A leucine near the start of a helix stands out in this site, with the starting minibinder's helices gathered around it. It belongs to the target, a Leifsonia transcriptional regulator with an XRE-family HTH domain. All structures and binding effects described here come from computational prediction, and none has been measured.

Target sequence: MQPGDTSVLAHLGENLRRLRRDRSLSQEALAQASGISRRTIINLEAGETNVSLVALDRLAGALGATFTDLVVAHVASEEHLDPAELDVAVWRGTATTSIGRLVGAVAARSEAQVLSWQLAPGERYDADPDPAGWHEIAVVLSGAVRLRLDAGGDLLLRHGDHAVFSSAQPYTYEPEGEEGARFLRIVVS

Starting binder sequence: MIKLSNYERMLLAKFARLVEVALERYSEEFVEQLFEVTSEGNSPDLKEAQREAVDILRRRHREANA

Computed backbone of the complex, before any changes:
């Protein structure tokens, strides 16, 4: 266990170098595995540059690590982290009541997002495909929603219904009827 | 209007969990630095969501420790 430095960039640089070496990767090999340039990896390890969330995710994936592993001084295992509780709008439709909110997350092998969604009548949400192996659970809380899957599924979900499906395809949610729909989406990766 | 993809929402969830850990182990100033370091280069919608997540989590942390 290494005691932490309070600087974010210092922690990131130290952890990145440690995790890379633990995996017996050169900076060039990590660059190839992550898609992040070798120059950027060198600068990150030196504590000299910022890093976007996309870049951080690519580095974490290549190293089999979490964001916490990369940024927080390593002191203990974190296998059983408490759930995150949020209420952040992450999507808005044209109606003021058409809104998707990230309301929580739990640690898993990768991640499980818990999203609270509401769609007004006539609103439609077209979801872009997730990476391969991702799944989604939909649970309808009120009203009805039609879930259409590019792979050929067409499911009408009413209050209390659920669906479990691959989110690694285009799919759509569309409320059925005049009252709109409230539903949870749990996105598992 | 804000529109995050499922992938961007996953990034936000991972970031939020990192912020929670950071609030427990470090200062609010460390968390602001974390936002500044990680928000550069993100889409405007993702950066806005990161800011909101930090603000919510900081408020909840202060309330839990009041």
């Amino acid at each position: 266990m290494q005691p932490g430095d309070t600087s974010v960039l210092a922690h990131l640089g130290e952890n990145l170098r440690r995790l890379r070496r633990d995996r017996s990767l050169s900076q060039e090999a990590l660059a190839q595995a992550s898609g992040i340039s070798r120059r950027t990896i060198i600068n990150l390890e030196a504590g000299e540059t910022n890093v976007s969330l996309v870049a951080l995710d690519r580095l974490a994936g290549a190293l089999g690590a979490t964001f916490t592993d990369l940024v927080v001084a390593h002191v203990a295992s974190e296998e059983h982290l408490d759930p995150a509780e949020l209420d952040v709008a992450v999507w808005r439709g044209t109606a003021t009541t058409s809104i998707g909110r990230l309301v929580g997350a739990v640690a898993a092998r990768s991640e499980a997002q818990v999203l609270s969604w509401q769609l007004a009548p006539g609103e439609r949400y077209d979801a872009d495909p997730d990476p391969a192996g991702w799944h989604e659970i939909a649970v309808v809380l009120s009203g009805a929603v039609r879930l259409r899957l590019d792979a050929g599924g067409d499911l009408l979900l009413r209050h209390g219904d659920h669906a479990v499906f691959s989110s690694a395809q285009p799919y759509t949610y569309e409320p059925e009827g005049e009252e709109g729909a409230r539903f949870l989406r749990i996105v598992v990766s | 209007m804000i529109k995050l993809s499922n992938y961007e929402r996953m990034l936000l969830a991972k970031f939020a969990r990192l912020v929670e850990v950071a609030l427990e182990r470090y200062s609010e100033e460390f968390v602001e630095q974390l936002f500044e370091v990680t928000s550069e280069g993100n889409s405007p919608d993702l950066k806005e969501a990161q800011r909101e997540a930090v603000d919510i989590l900081r408020r909840r942390h202060r309330e839990a420790n009041a």

That leucine is target L53. The 66-residue binder has a short strand, which pairs with target V90 and R92, followed by three helices. Below, residues belong to the binder unless assigned to the target.

## Variant 1: L4Y/F30Y/E40I

L4Y/F30Y/E40I comes out behind the starting design in the prediction. Y4 keeps the strand contacts with target V90, while loop residue I40 gives up a hydrogen bond to target N50. In helix 2, Y30 trades packing against target T6 and V71 for hydrogen bonds to target H11 and the V71 backbone. Either exchange could be costly.

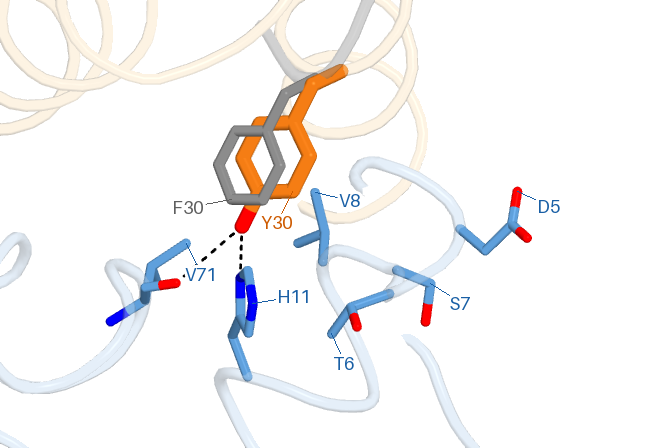
F30Y, with the old side chain gray, the new one orange, and target residues including V8, H11 and V71 blue. Dashes in these pictures mark polar contacts in a single prediction; the description keeps to bonds found in a majority of the models.

## Variant 2: L4M/R17S/R60E

L4M/R17S/R60E is predicted to diminish binding. The mutated positions lose hydrogen bonds to the target backbone at V90, D82 and E85, respectively, and N6 loses its bonds to target Q113 and D130. The losses are too widespread to blame on one mutation.

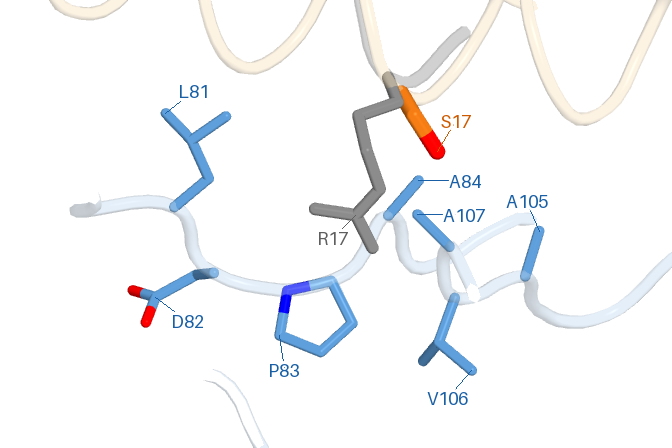
R17S beside target D82, A84 and A105.

## Variant 3: I2L/R9V/Q33H

The calculation favors I2L/R9V/Q33H, which becomes the running best. In helix 1, R9 lies close to target R185; valine removes that like-charge pairing, keeps contact with target V90 and adds target L102 and Q113. L2 picks up target W91, while H33 exchanges a hydrogen bond to the target V8 backbone for contact with target T6. Relief of repulsion is a plausible cause, though it is not isolated here.

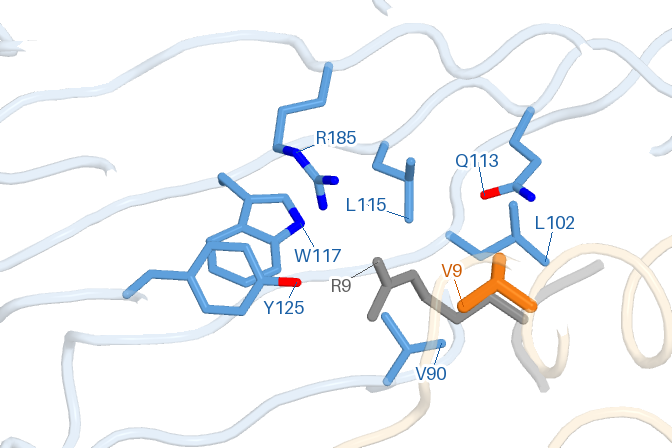
R9V among target V90, L102, Q113 and R185.

## Variant 4: N42V

N42V is predicted to be harmless but no improvement, and is not kept. The loop asparagine only grazes target S52 and L53, whereas valine rests against that serine and T38 gains a backbone bond to the leucine. These additions seem to count for little.

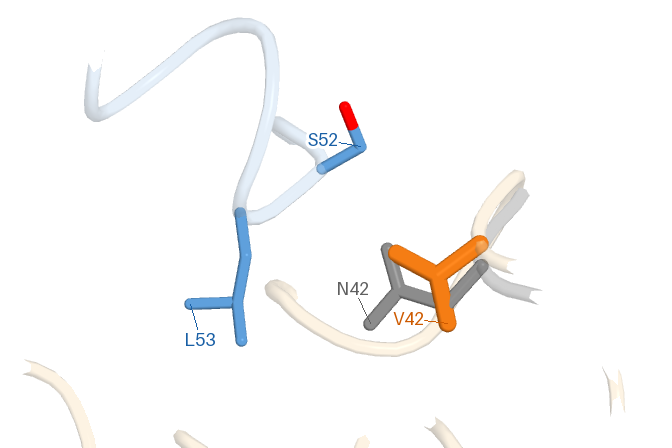
N42V next to target S52 and L53.

## Variant 5: L4Y/V37T/E40H

L4Y/V37T/E40H falls far behind the running best in the prediction. Y4 again preserves the strand pairing. T37 puts a hydroxyl into a greasy patch and loses target L9, H40 loses the hydrogen bond to target N50, and F30 slips off target V71. Together these suggest a poorly seated helix 2.

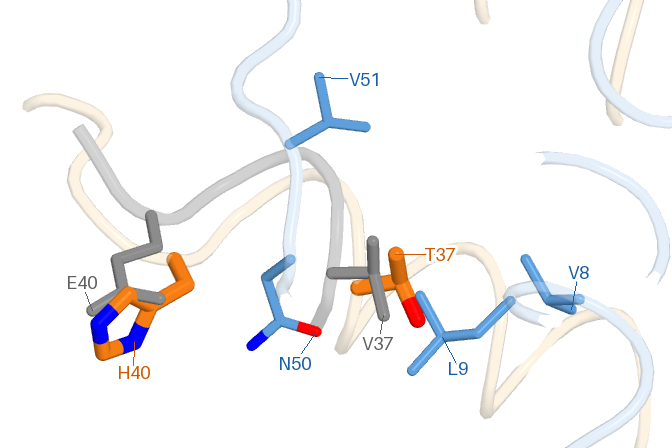
V37T and E40H with target V8, L9, N50 and V51.

## Variant 6: M10L/Y26R/R60Y

M10L/Y26R/R60Y is strongly disfavored by the calculation. In the running best, M10 lies against target E111 and W134, Y26 against target H11 and V72, and R60 bonds to the target E85 backbone. The variant cannot be placed reliably, so there are no new contacts to interpret.

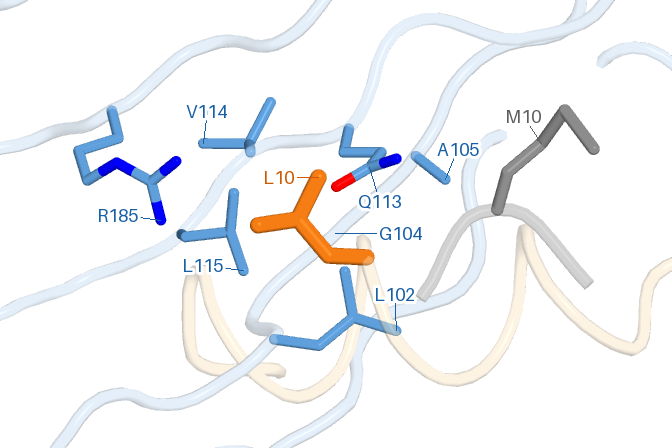
M10L, with the variant laid onto the earlier design's pose, near target L102, Q113 and R185.

## Variant 7: L12A/L46Y/E52D

L12A/L46Y/E52D is predicted to be very harmful. In helix 3, Y46 and D52 retain their respective target partners, L53 and V88. In helix 1, alanine gives up most of L12's packing against target V88 and L102, making lost hydrophobic contact the likeliest, though unproven, explanation.

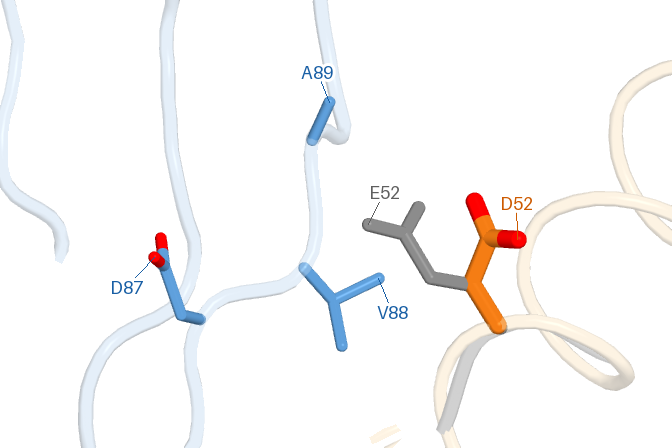
E52D alongside target D87, V88 and A89.

## Variant 8: V9A

V9A comes out about level in the prediction, and valine stays. Alanine scarcely reaches target V90, L102 and Q113, so valine's packing there appears dispensable. Any earlier benefit at this position probably comes from removing arginine.

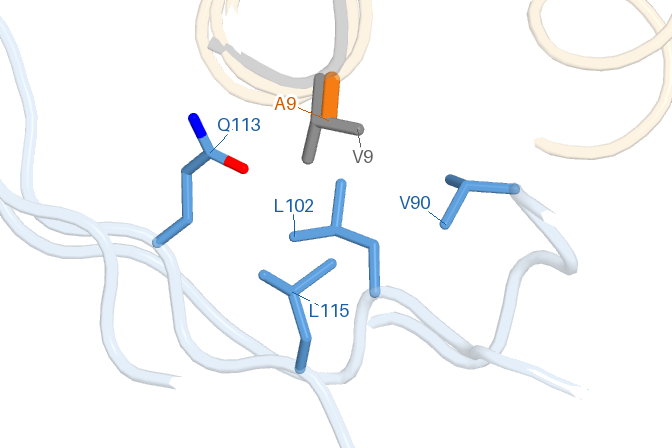
V9A facing target V90, L102, Q113 and L115.

## Variant 9: K14A/E40K/L46K

K14A/E40K/L46K is predicted to diminish binding sharply. Truncating K14 in helix 1 removes a salt bridge to target D57 and a hydrogen bond to target S110. K40 no longer bonds to target N50, and K46 leaves target L53, a poor partner for a charged group. Any of these losses could contribute.

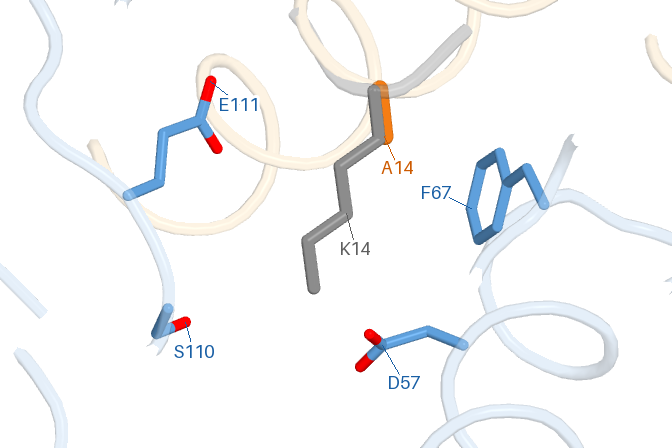
K14A with target D57, F67, S110 and E111.

## Variant 10: F30I

The calculation disfavors F30I. The phenyl ring spans target V8, H11 and V71, while isoleucine merely brushes target T6 and V8. Hydrophobicity without the ring's reach is apparently insufficient.

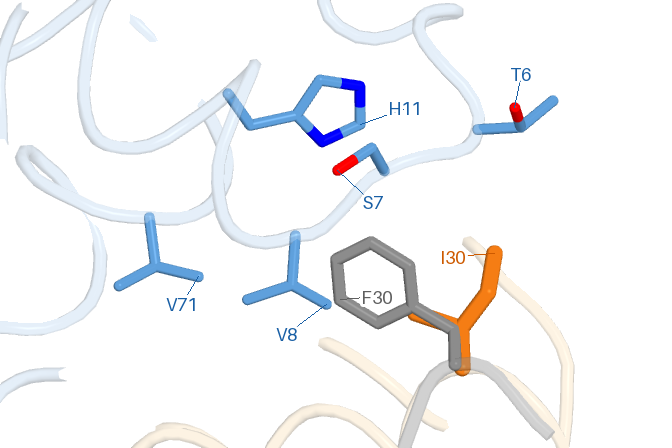
F30I near target T6, V8, H11 and V71.

## Variant 11: L34F

L34F comes out far behind in the prediction. This helix 2 position keeps target V8 and adds target V71, and L18 gains target T68, so the contacts do not explain the result. The ring may be too bulky for a space that suits leucine.

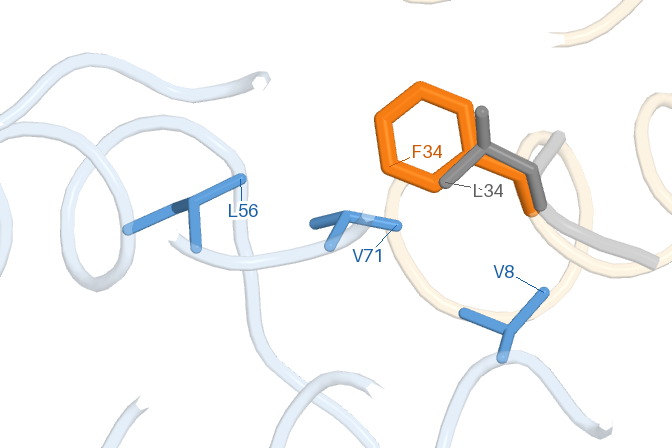
L34F among target V8, L56 and V71.

## Variant 12: F30Y

On its own, F30Y is predicted to be harmful. As in variant 1, hydrogen bonds to target H11 and the V71 backbone replace packing against that valine, and R25 loses target V72. The new bonds may not repay the cost of desolvating the hydroxyl and shifting the ring.

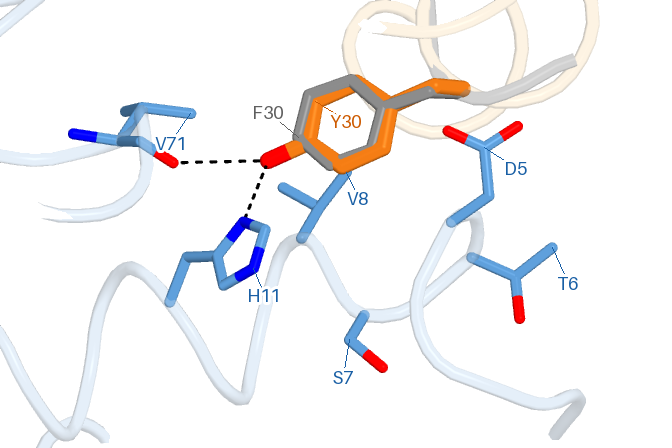
F30Y beside target D5, V8, H11 and V71.

## Variant 13: L2Q/L12E/T38N

The calculation heavily disfavors L2Q/L12E/T38N. The original residues pack along the target strand from A89 to R92, against target V88 and L102, and against target L53, respectively. More polar replacements plausibly suit these surfaces badly, but the variant has no dependable pose in which to check this.

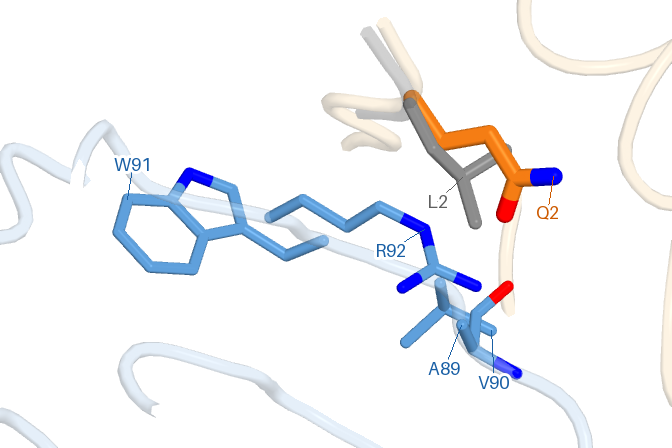
L2Q along target A89, V90, W91 and R92.

## Variant 14: E24R

E24R is predicted to boost binding and joins the running best. E24, late in helix 1, has no stable target partner, whereas arginine forms a salt bridge with target E79. Nearby, V21 reaches the same glutamate and R17 engages target H80 and the D82 backbone, although L57 loses target L86. A positive charge seems to draw this acidic stretch closer.

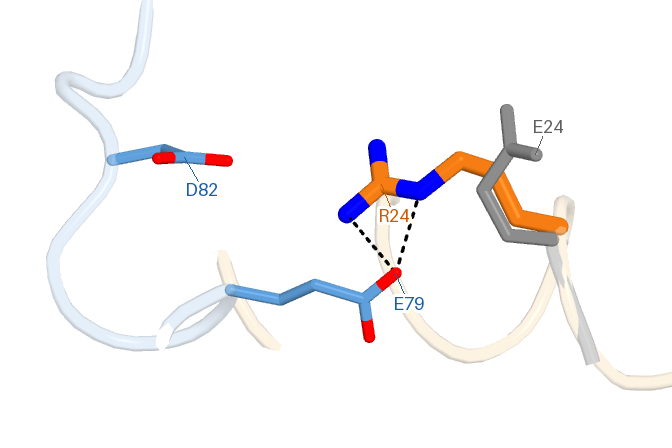
E24R with target E79 and D82.

## Variant 15: L2I

The reversion L2I leaves predicted binding about unchanged, so leucine stays. Both isomers lie along target A89 to R92 and keep the backbone bond to that arginine. This argues against I2L as the source of the gain in variant 3.

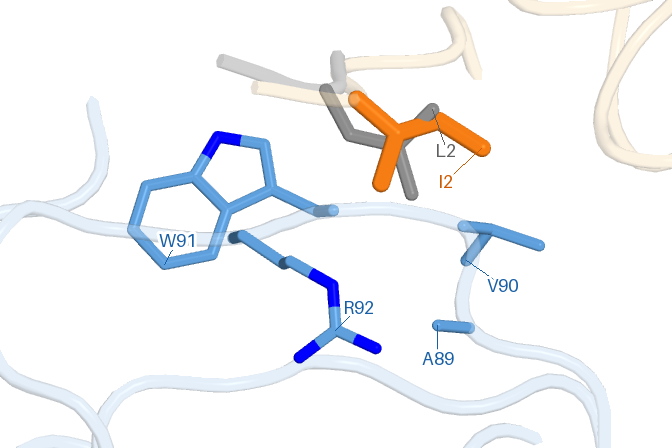
L2I beside target A89, V90, W91 and R92.

## Variant 16: V9R/R24K/H33N

V9R/R24K/H33N ends up far behind in the prediction. R9 retains only target V90 from valine's partners, and K24, though still positive, loses the salt bridge to target E79. N33 bonds to the target V8 backbone but leaves target M1, while K14 loses target S110 and E111. The result fits an aversion to arginine at position 9 without singling it out.

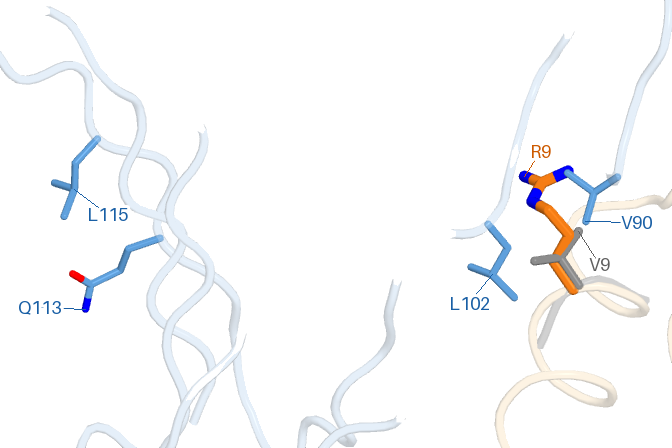
V9R facing target V90, L102, Q113 and L115.

## The overall best

The best design carries I2L/R9V/E24R/Q33H. It comes out far ahead of the start in the prediction, with a confidently modelled interface.

Final binder sequence: MLKLSNYEVMLLAKFARLVEVALRRYSEEFVEHLFEVTSEGNSPDLKEAQREAVDILRRRHREANA

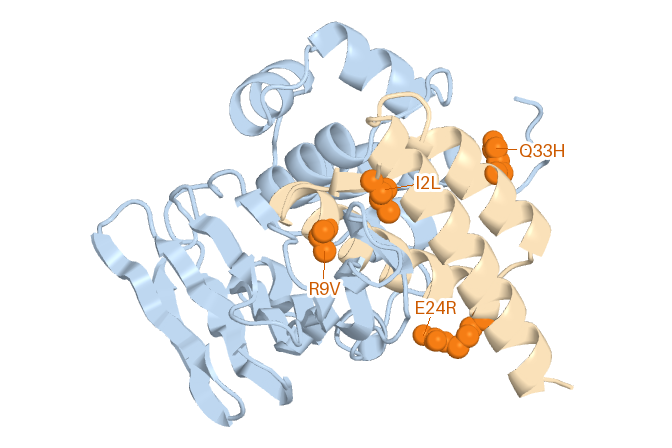
The final complex, with the target pale blue, the binder pale orange and side chains that differ from the start as orange spheres.

## What this target wants

The predictions favor a strand paired with target V90 and R92, with either leucine or isoleucine at position 2, and a closely fitted hydrophobic face. The clearest preferences are phenylalanine at 30 and leucine at 34, both against target V8. Combined mutations suggest, less directly, keeping L12 against target L102, V37 against target L9, and T38 and L46 around target L53, where the untested L11 and F15 also sit. M10 and Y26 have similarly indirect support.

Among charged residues, the calculation favors arginine at 24 opposite target E79, and probably K14 at target D57 and E40 at target N50. Position 9 does well with a small nonpolar side chain, valine or alanine. The predictions argue against arginine there, polar groups on the hydrophobic patches, isoleucine or tyrosine at 30, and phenylalanine at 34, even where a substitution adds contacts.